# Designing a minibinder for a DUF192 domain-containing protein

The target is a DUF192 domain-containing protein from Myxococcia.

Target sequence: MKRGRIPCFTLMTALLVLACSNADSEPPPDAWVEIESKRIAVELAETPADQAKGLGYREDLPWNTGMYFTYDRPAFYSFWMKGMRFPIDIVWIRAGRIVDLHRDVPFEPGGNGPTLQPREIIDAVLEVPAGYAAANGWRIGNRVRLDRPNEASNPTH

Starting binder: MSAEEKVEALFDELFEIADGDFDEEDIEKMERIKKEIKEISGLDIDVKLIEKNGELYLNITFQA

A model of the two together, with the target as the first chain:
Amino acid sequence: MKRGRIPCFTLMTALLVLACSNADSEPPPDAWVEIESKRIAVELAETPADQAKGLGYREDLPWNTGMYFTYDRPAFYSFWMKGMRFPIDIVWIRAGRIVDLHRDVPFEPGGNGPTLQPREIIDAVLEVPAGYAAANGWRIGNRVRLDRPNEASNPTH
Amino acid sequence: MSAEEKVEALFDELFEIADGDFDEEDIEKMERIKKEIKEISGLDIDVKLIEKNGELYLNITFQA
């Protein structure tokens, strides 16, 4: 009782995509954020655990990068600077628009630093290097787009 | 239930407090929830109620 096997030759053309990526050692960003034609690579903080970690205890945040926090429920979400090692700009977002901005938020080495609260409820936050918002002329009312690459961008948590 | 699922349920419980009529027992519930999140995950948050224009809102503070 022999059933014929399909020859492997039928699948050879599907496997000839040998070098799909040549990005050496840097992983792709989780997503991109676009504001006023400026496109920024971001890490996504979508789960409560990731949101609680933020950028704390990191050594830096490279220019043209950020962290984008998303929340299922609009609320007053505040951020503290305790554990931060560099200053940031905080962009407060509601329904795809900037509703508040805190520029050049200082950190306090070995101390708590400030706690920042938006003027209204928000559903997202973008954190970028200090001075980045001013350098790009960002203002309250600017549109914010989150551009997710494909459905594999955040499969965990 | 996984640790992540437990933490997410604790955040849901916080928002249920915010959606309801606040009473004094809710202050102790919020402190319990904050403690449980810390015990399960090691994550620090702060939780309090704030008043704006005579209405109470939940304020959750995260690490920047």

Every structure and binding effect here is computed, and none has been measured.

## The binder's first helix and second strand

Problem: A variant of the starting binder, our baseline, has histidine in place of Phe15, histidine in place of Asn59 and asparagine in place of Gln63. On the target, Phe15 touches Arg73 and Tyr77, Asn59 hydrogen-bonds to Ser78 and Phe76's backbone, and Gln63 reaches Lys53, Gly56, Trp80 and Lys82's backbone. Does binding improve?

Solution: No, predicted binding declines sharply. His15 keeps the same partners, but hydrogen bonds to the target's Phe76 and Lys82 backbones disappear. Those losses may matter, though no swap is isolated.

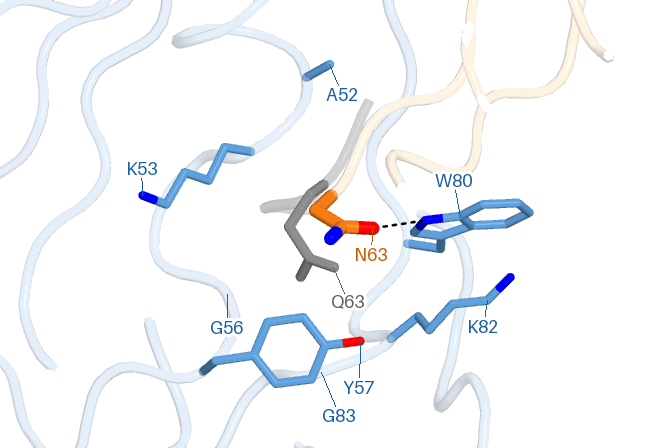
Asparagine in place of Gln63 near the target's Trp80 and Lys82, with the old side chain gray, the new orange and the target's residues blue. Each close-up shows one of several predicted models, with close polar atoms joined by dashes; the description keeps to bonds found in a majority of the models.

Problem: Take aspartate in place of Glu16, a helix residue that grazes the target's Arg73. Does binding drop?

Solution: No, in the model it holds steady. Asp16 forms a salt bridge with that arginine, apparently adding little.

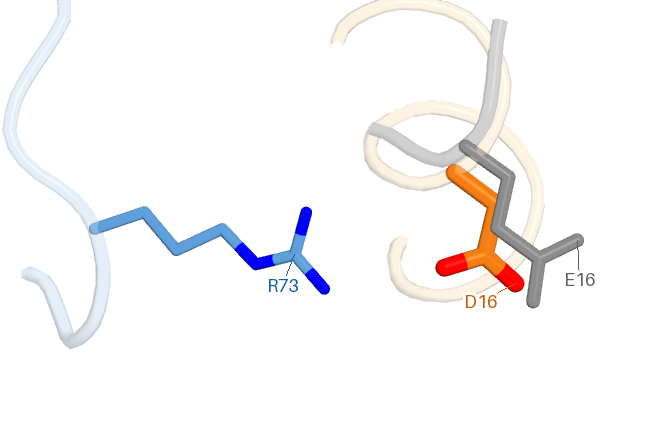
Aspartate in place of Glu16, with the target's Arg73.

Problem: What should we expect from tyrosine in place of Phe15, which rests against the target's Arg73 and Tyr77?

Solution: It is expected to enhance binding, and becomes the baseline. Tyr15 keeps the packing and hydrogen-bonds to both target residues, using its backbone for Arg73. A ring with a polar group probably suits these partly polar neighbors.

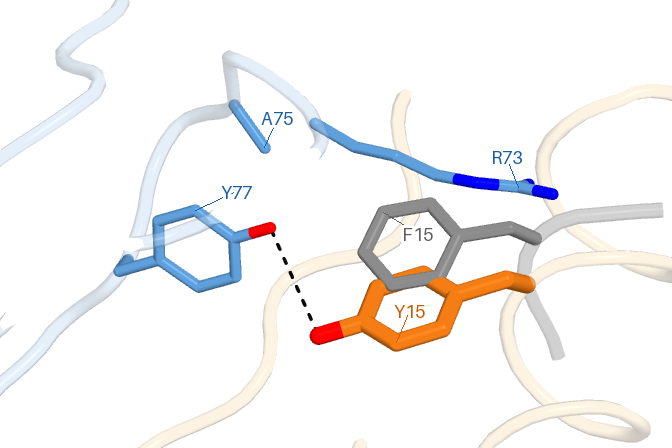
Tyrosine in place of Phe15, with the target's Arg73 and Tyr77.

## Around binder position 62

Problem: The binder's Phe62 nestles among the target's Gln51, Ala52, Tyr71, Tyr77 and Phe79, while its backbone pairs with Ser78 and Trp80. How does tyrosine in place of Phe62 change affinity?

Solution: It lowers predicted affinity. Backbone pairing survives, but contact with the target's Phe79 goes. The hydroxyl may make the ring too long for this pocket.

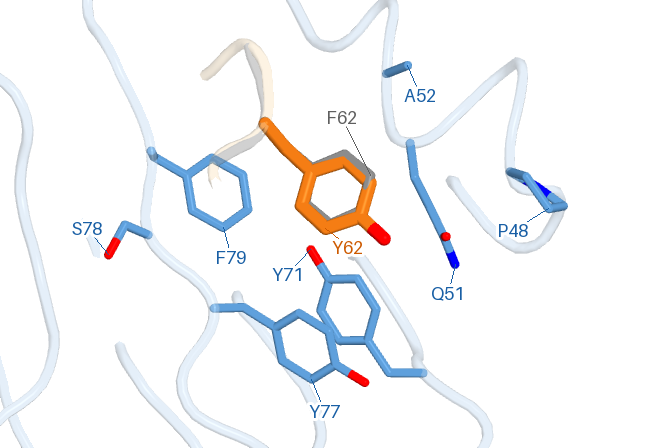
Tyrosine in place of Phe62, with the target's Gln51, Tyr71 and Phe79.

Problem: Glu16 still only brushes the target's Arg73. With Tyr15 beside it, does aspartate in place of Glu16 gain affinity?

Solution: No, computed affinity is essentially unchanged. This time Asp16 merely brushes the arginine too, so its salt bridge seems unreliable.

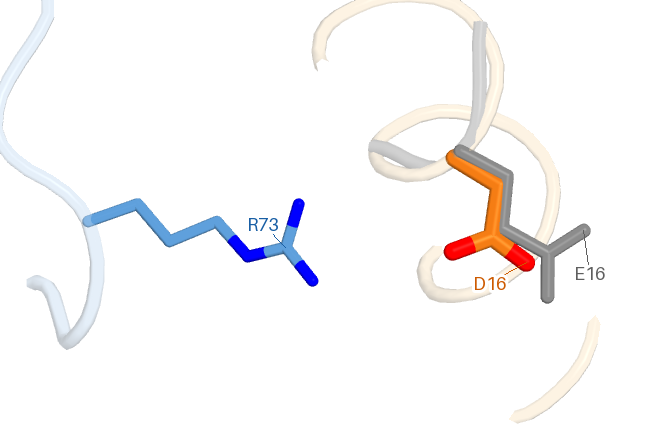
Aspartate in place of Glu16, beside the target's Arg73.

Problem: Combine glutamine in place of Ile27, isoleucine in place of Leu43 and tyrosine in place of Phe62. Ile27, in the second helix, has no lasting target contact; the loop residue Leu43 touches the target's Ala49, Ala52 and Lys53; Phe62 fills its pocket. Is this bad news?

Solution: Yes, predicted binding suffers badly. Ile43 retains only the target's Ala52, and Tyr62 again misses Phe79. The fall exceeds that of Tyr62 alone, so thinner loop packing or an internal effect of Gln27 may contribute.

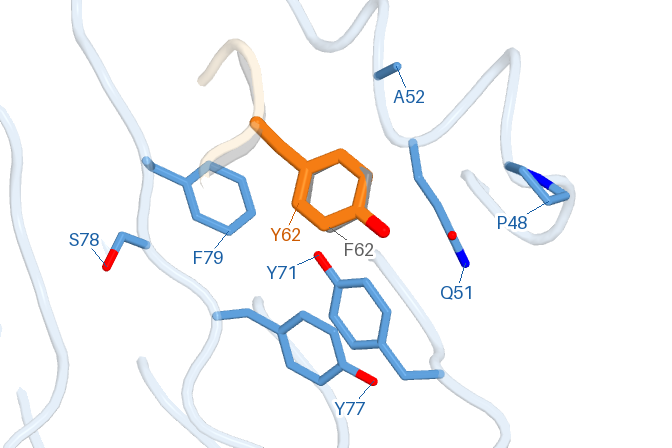
Tyrosine in place of Phe62, with the target's Ala52, Tyr77 and Phe79.

Problem: Consider lysine in place of Glu16, glutamate in place of Asp46 and tyrosine in place of Phe62. The old residues respectively skim the target's Arg73, lean on Trp80 and occupy the Tyr71 pocket. Is binding better?

Solution: No, modelled binding is far weaker. Glu46 still meets the target's Trp80, but Tyr62 loses Tyr71 and Phe79. Lys16 makes no stable contact, and its positive charge may be unwelcome near the target's Arg73.

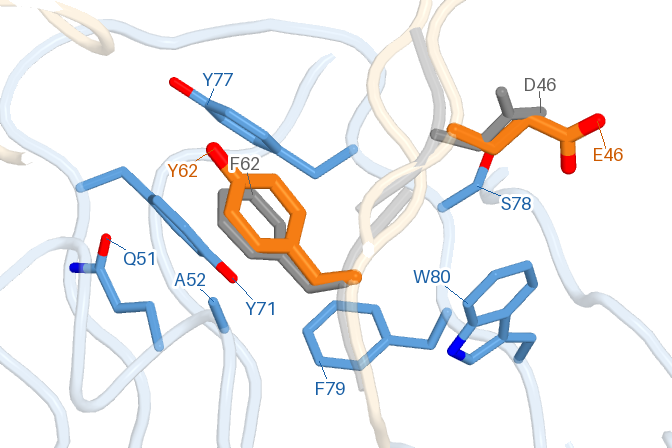
Tyrosine in place of Phe62 and glutamate in place of Asp46, with the target's Tyr71, Phe79 and Trp80.

Problem: Try histidine in place of Tyr15, isoleucine in place of Leu43 and tyrosine in place of Phe62. On the target, Tyr15 holds Arg73 and Tyr77, Leu43 covers Ala49, Ala52 and Lys53, and Phe62 sits in the pocket. Does binding fall?

Solution: Yes, the prediction drops steeply. His15 loses the target's Arg73, Ile43 loses Lys53 and Tyr62 loses Phe79. The binder's Asn59 also trades its bond to Phe76's backbone for one to Gln117. These losses plausibly add up.

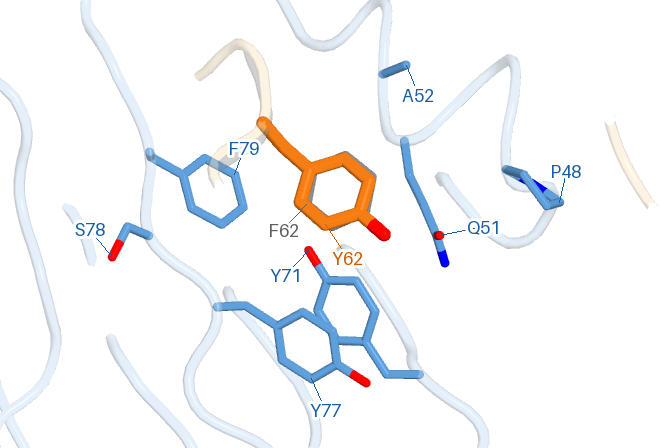
Tyrosine in place of Phe62, among the target's Gln51, Tyr77 and Phe79.

## The helix face and the strand's end

Problem: The binder's Phe11 lies on the target's Pro48, and Gln63 bonds to the target's Lys82 backbone. What do isoleucine in place of Phe11 and asparagine in place of Gln63 do together?

Solution: They are expected to diminish binding. Ile11 keeps the proline contact. Asn63 bonds to the target's Trp80 but, probably being too short, misses Gly56 and Lys82. A new salt bridge from the binder's Asp44 to that lysine evidently does not compensate.

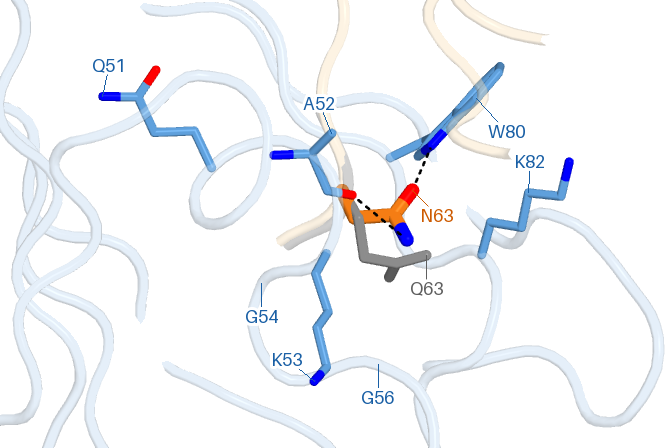
Asparagine in place of Gln63, with the target's Gly56, Trp80 and Lys82.

Problem: Pair aspartate in place of Glu16, at the fringe of the target's Arg73, with tyrosine in place of Phe62, in the pocket. How does affinity respond?

Solution: It probably goes down. Asp16 bridges to the target's Arg73, while Tyr62 loses Phe79. Given each swap's result alone, tyrosine is the likely cause.

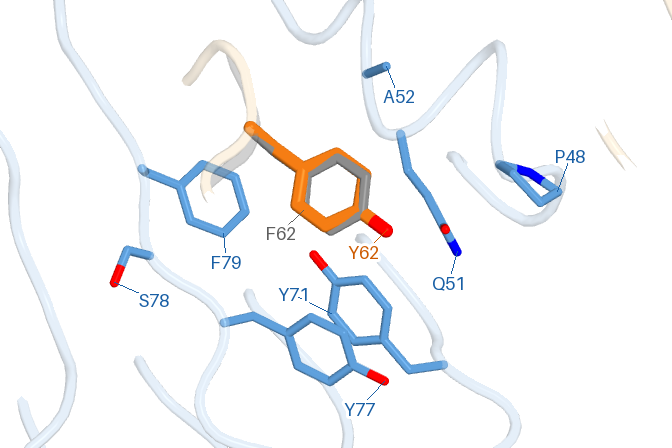
Tyrosine in place of Phe62, near the target's Tyr71 and Phe79.

Problem: Phe11 contacts the target's Pro48. Does isoleucine in place of Phe11, by itself, gain affinity?

Solution: No, predicted affinity stays about level. Ile11 covers the proline too, so a ring seems optional. This points to Asn63 as the liability in the earlier pairing.

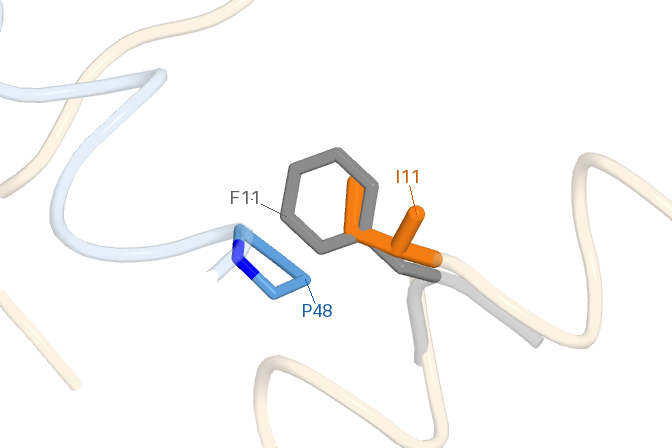
Isoleucine in place of Phe11, with the target's Pro48.

Problem: Now take tyrosine in place of Phe11, over the target's Pro48, and glutamine in place of Phe62, in the pocket lined by the target's Gln51, Tyr71 and Phe79. Is that bad news?

Solution: No, predicted binding rises, and this variant becomes the baseline. Tyr11 stays on the proline. Gln62 touches all those pocket residues and hydrogen-bonds to Tyr71 and Gln51's backbone. Its flexible amide may satisfy polar groups that phenylalanine cannot, though neither swap is tested alone.

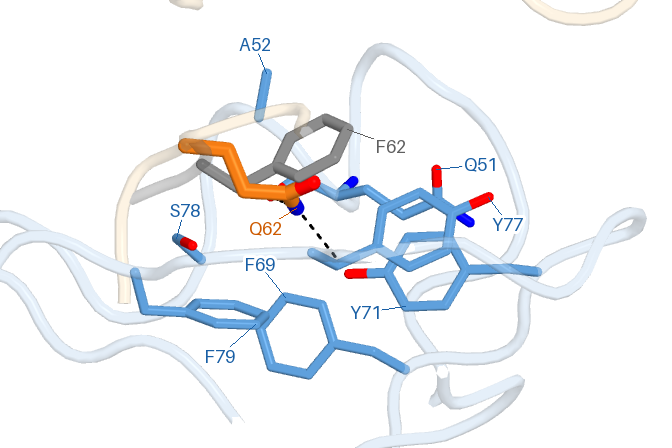
Glutamine in place of Phe62, with the target's Gln51, Tyr71 and Phe79.

## The first helix and the loop

Problem: A variant carries histidine in place of Tyr15, aspartate in place of Glu16 and isoleucine in place of Leu43. Here Tyr15 touches the target's Arg73 and bonds to Tyr77, Glu16 has no lasting partner, and Leu43 meets the target's Ala49 and Ala52. Does binding improve?

Solution: Yes, computed binding improves, and all three swaps enter the baseline. His15 preserves tyrosine's contacts, Ile43 adds the target's Pro48, and the binder's Asp12 and Asp16 both form salt bridges with Arg73. His15 and Ile43 appeared earlier in weaker variants, so their value may depend on their surroundings.

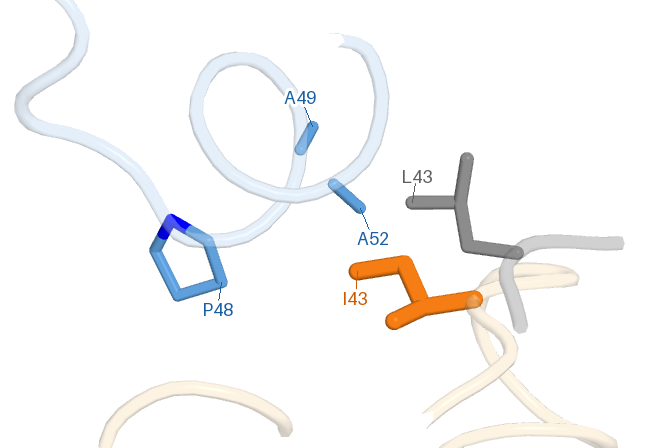
Isoleucine in place of Leu43, with the target's Pro48, Ala49 and Ala52.

## Along the binder's strands

Problem: Judge tyrosine in place of Lys52, phenylalanine in place of Gln62 and tryptophan in place of Gln63. On the target, Lys52 leans on Phe76, Gln62 bonds to Gln51 and Tyr71, and Gln63 bonds to Trp80 and Lys82. Does binding drop?

Solution: Yes, the predicted drop is large. Tyr52 keeps the target's Phe76 and adds Glu120, but both glutamines' side-chain hydrogen bonds vanish, as does the binder's Asp12 salt bridge. Extra aromatic surface seems a poor exchange.

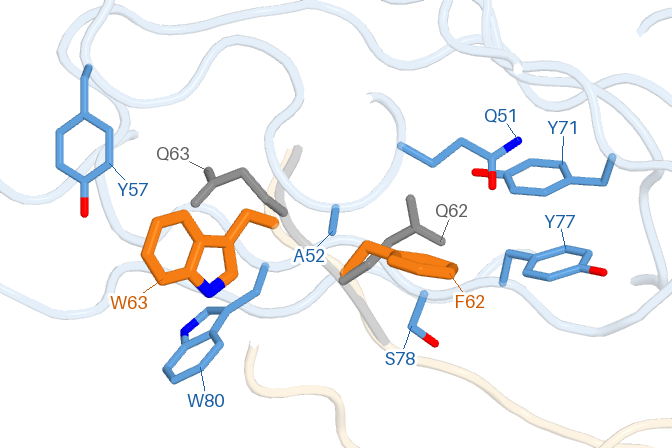
Phenylalanine in place of Gln62 and tryptophan in place of Gln63, with the target's Gln51, Tyr71 and Trp80.

Problem: What is the effect of tyrosine in place of Gln62 alone, where the amide bonds to the target's Tyr71 and Gln51 backbone?

Solution: It is expected to diminish binding greatly. Tyr62 packs widely, even reaching the target's Phe79, yet makes neither bond. The pocket appears to value well-placed polar groups over bulk.

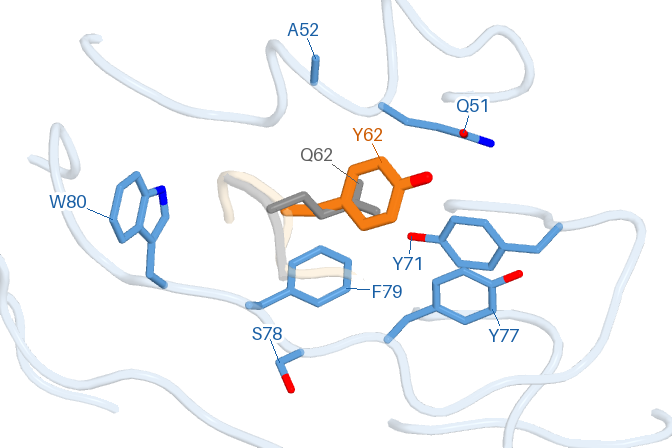
Tyrosine in place of Gln62, with the target's Gln51, Tyr71 and Phe79.

Problem: The binder's Ile60 packs against the target's Tyr77 and pairs its backbone with Phe76 and Ser78. How does lysine in place of Ile60 change affinity?

Solution: It lowers predicted affinity substantially. Lys60 keeps those contacts, so they do not explain the result. A charge may disturb local packing, as Gln62 loses its bond to the target's Gln51.

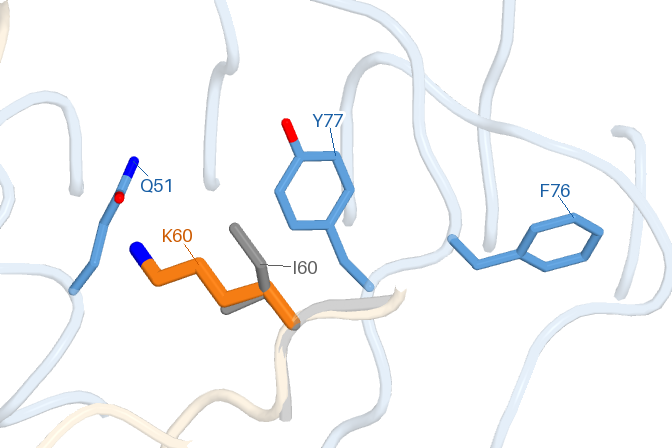
Lysine in place of Ile60, with the target's Gln51, Phe76 and Tyr77.

## What this target favors

The best design carries Tyr11, His15, Asp16, Ile43 and Gln62, and is predicted to bind far better than the start.

Final binder: MSAEEKVEALYDELHDIADGDFDEEDIEKMERIKKEIKEISGIDIDVKLIEKNGELYLNITQQA

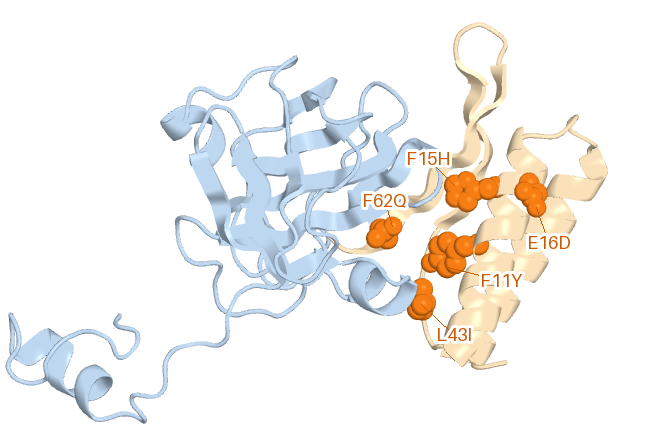
The final complex, with the target pale blue, the binder pale orange and side chains that differ from the start as orange spheres.

The predictions favor a binder strand, residues 58 to 64, whose backbone pairs with the target's Phe76, Ser78 and Trp80. Along it they favor isoleucine at 60 and glutamines at 62 and 63, whose amides reach the target's Gln51, Tyr71, Trp80 and Lys82.

On the binder's helix, they favor tyrosine or histidine at 15, bonding to the target's Tyr77, with acidic residues around Arg73, although Asp16 alone brings no gain. Binder positions 11 and 43 suit side chains that pack on the target's Pro48 and nearby alanines. The predictions argue against tyrosine at 62, lysine at 60 and, less directly, asparagine or tryptophan at 63.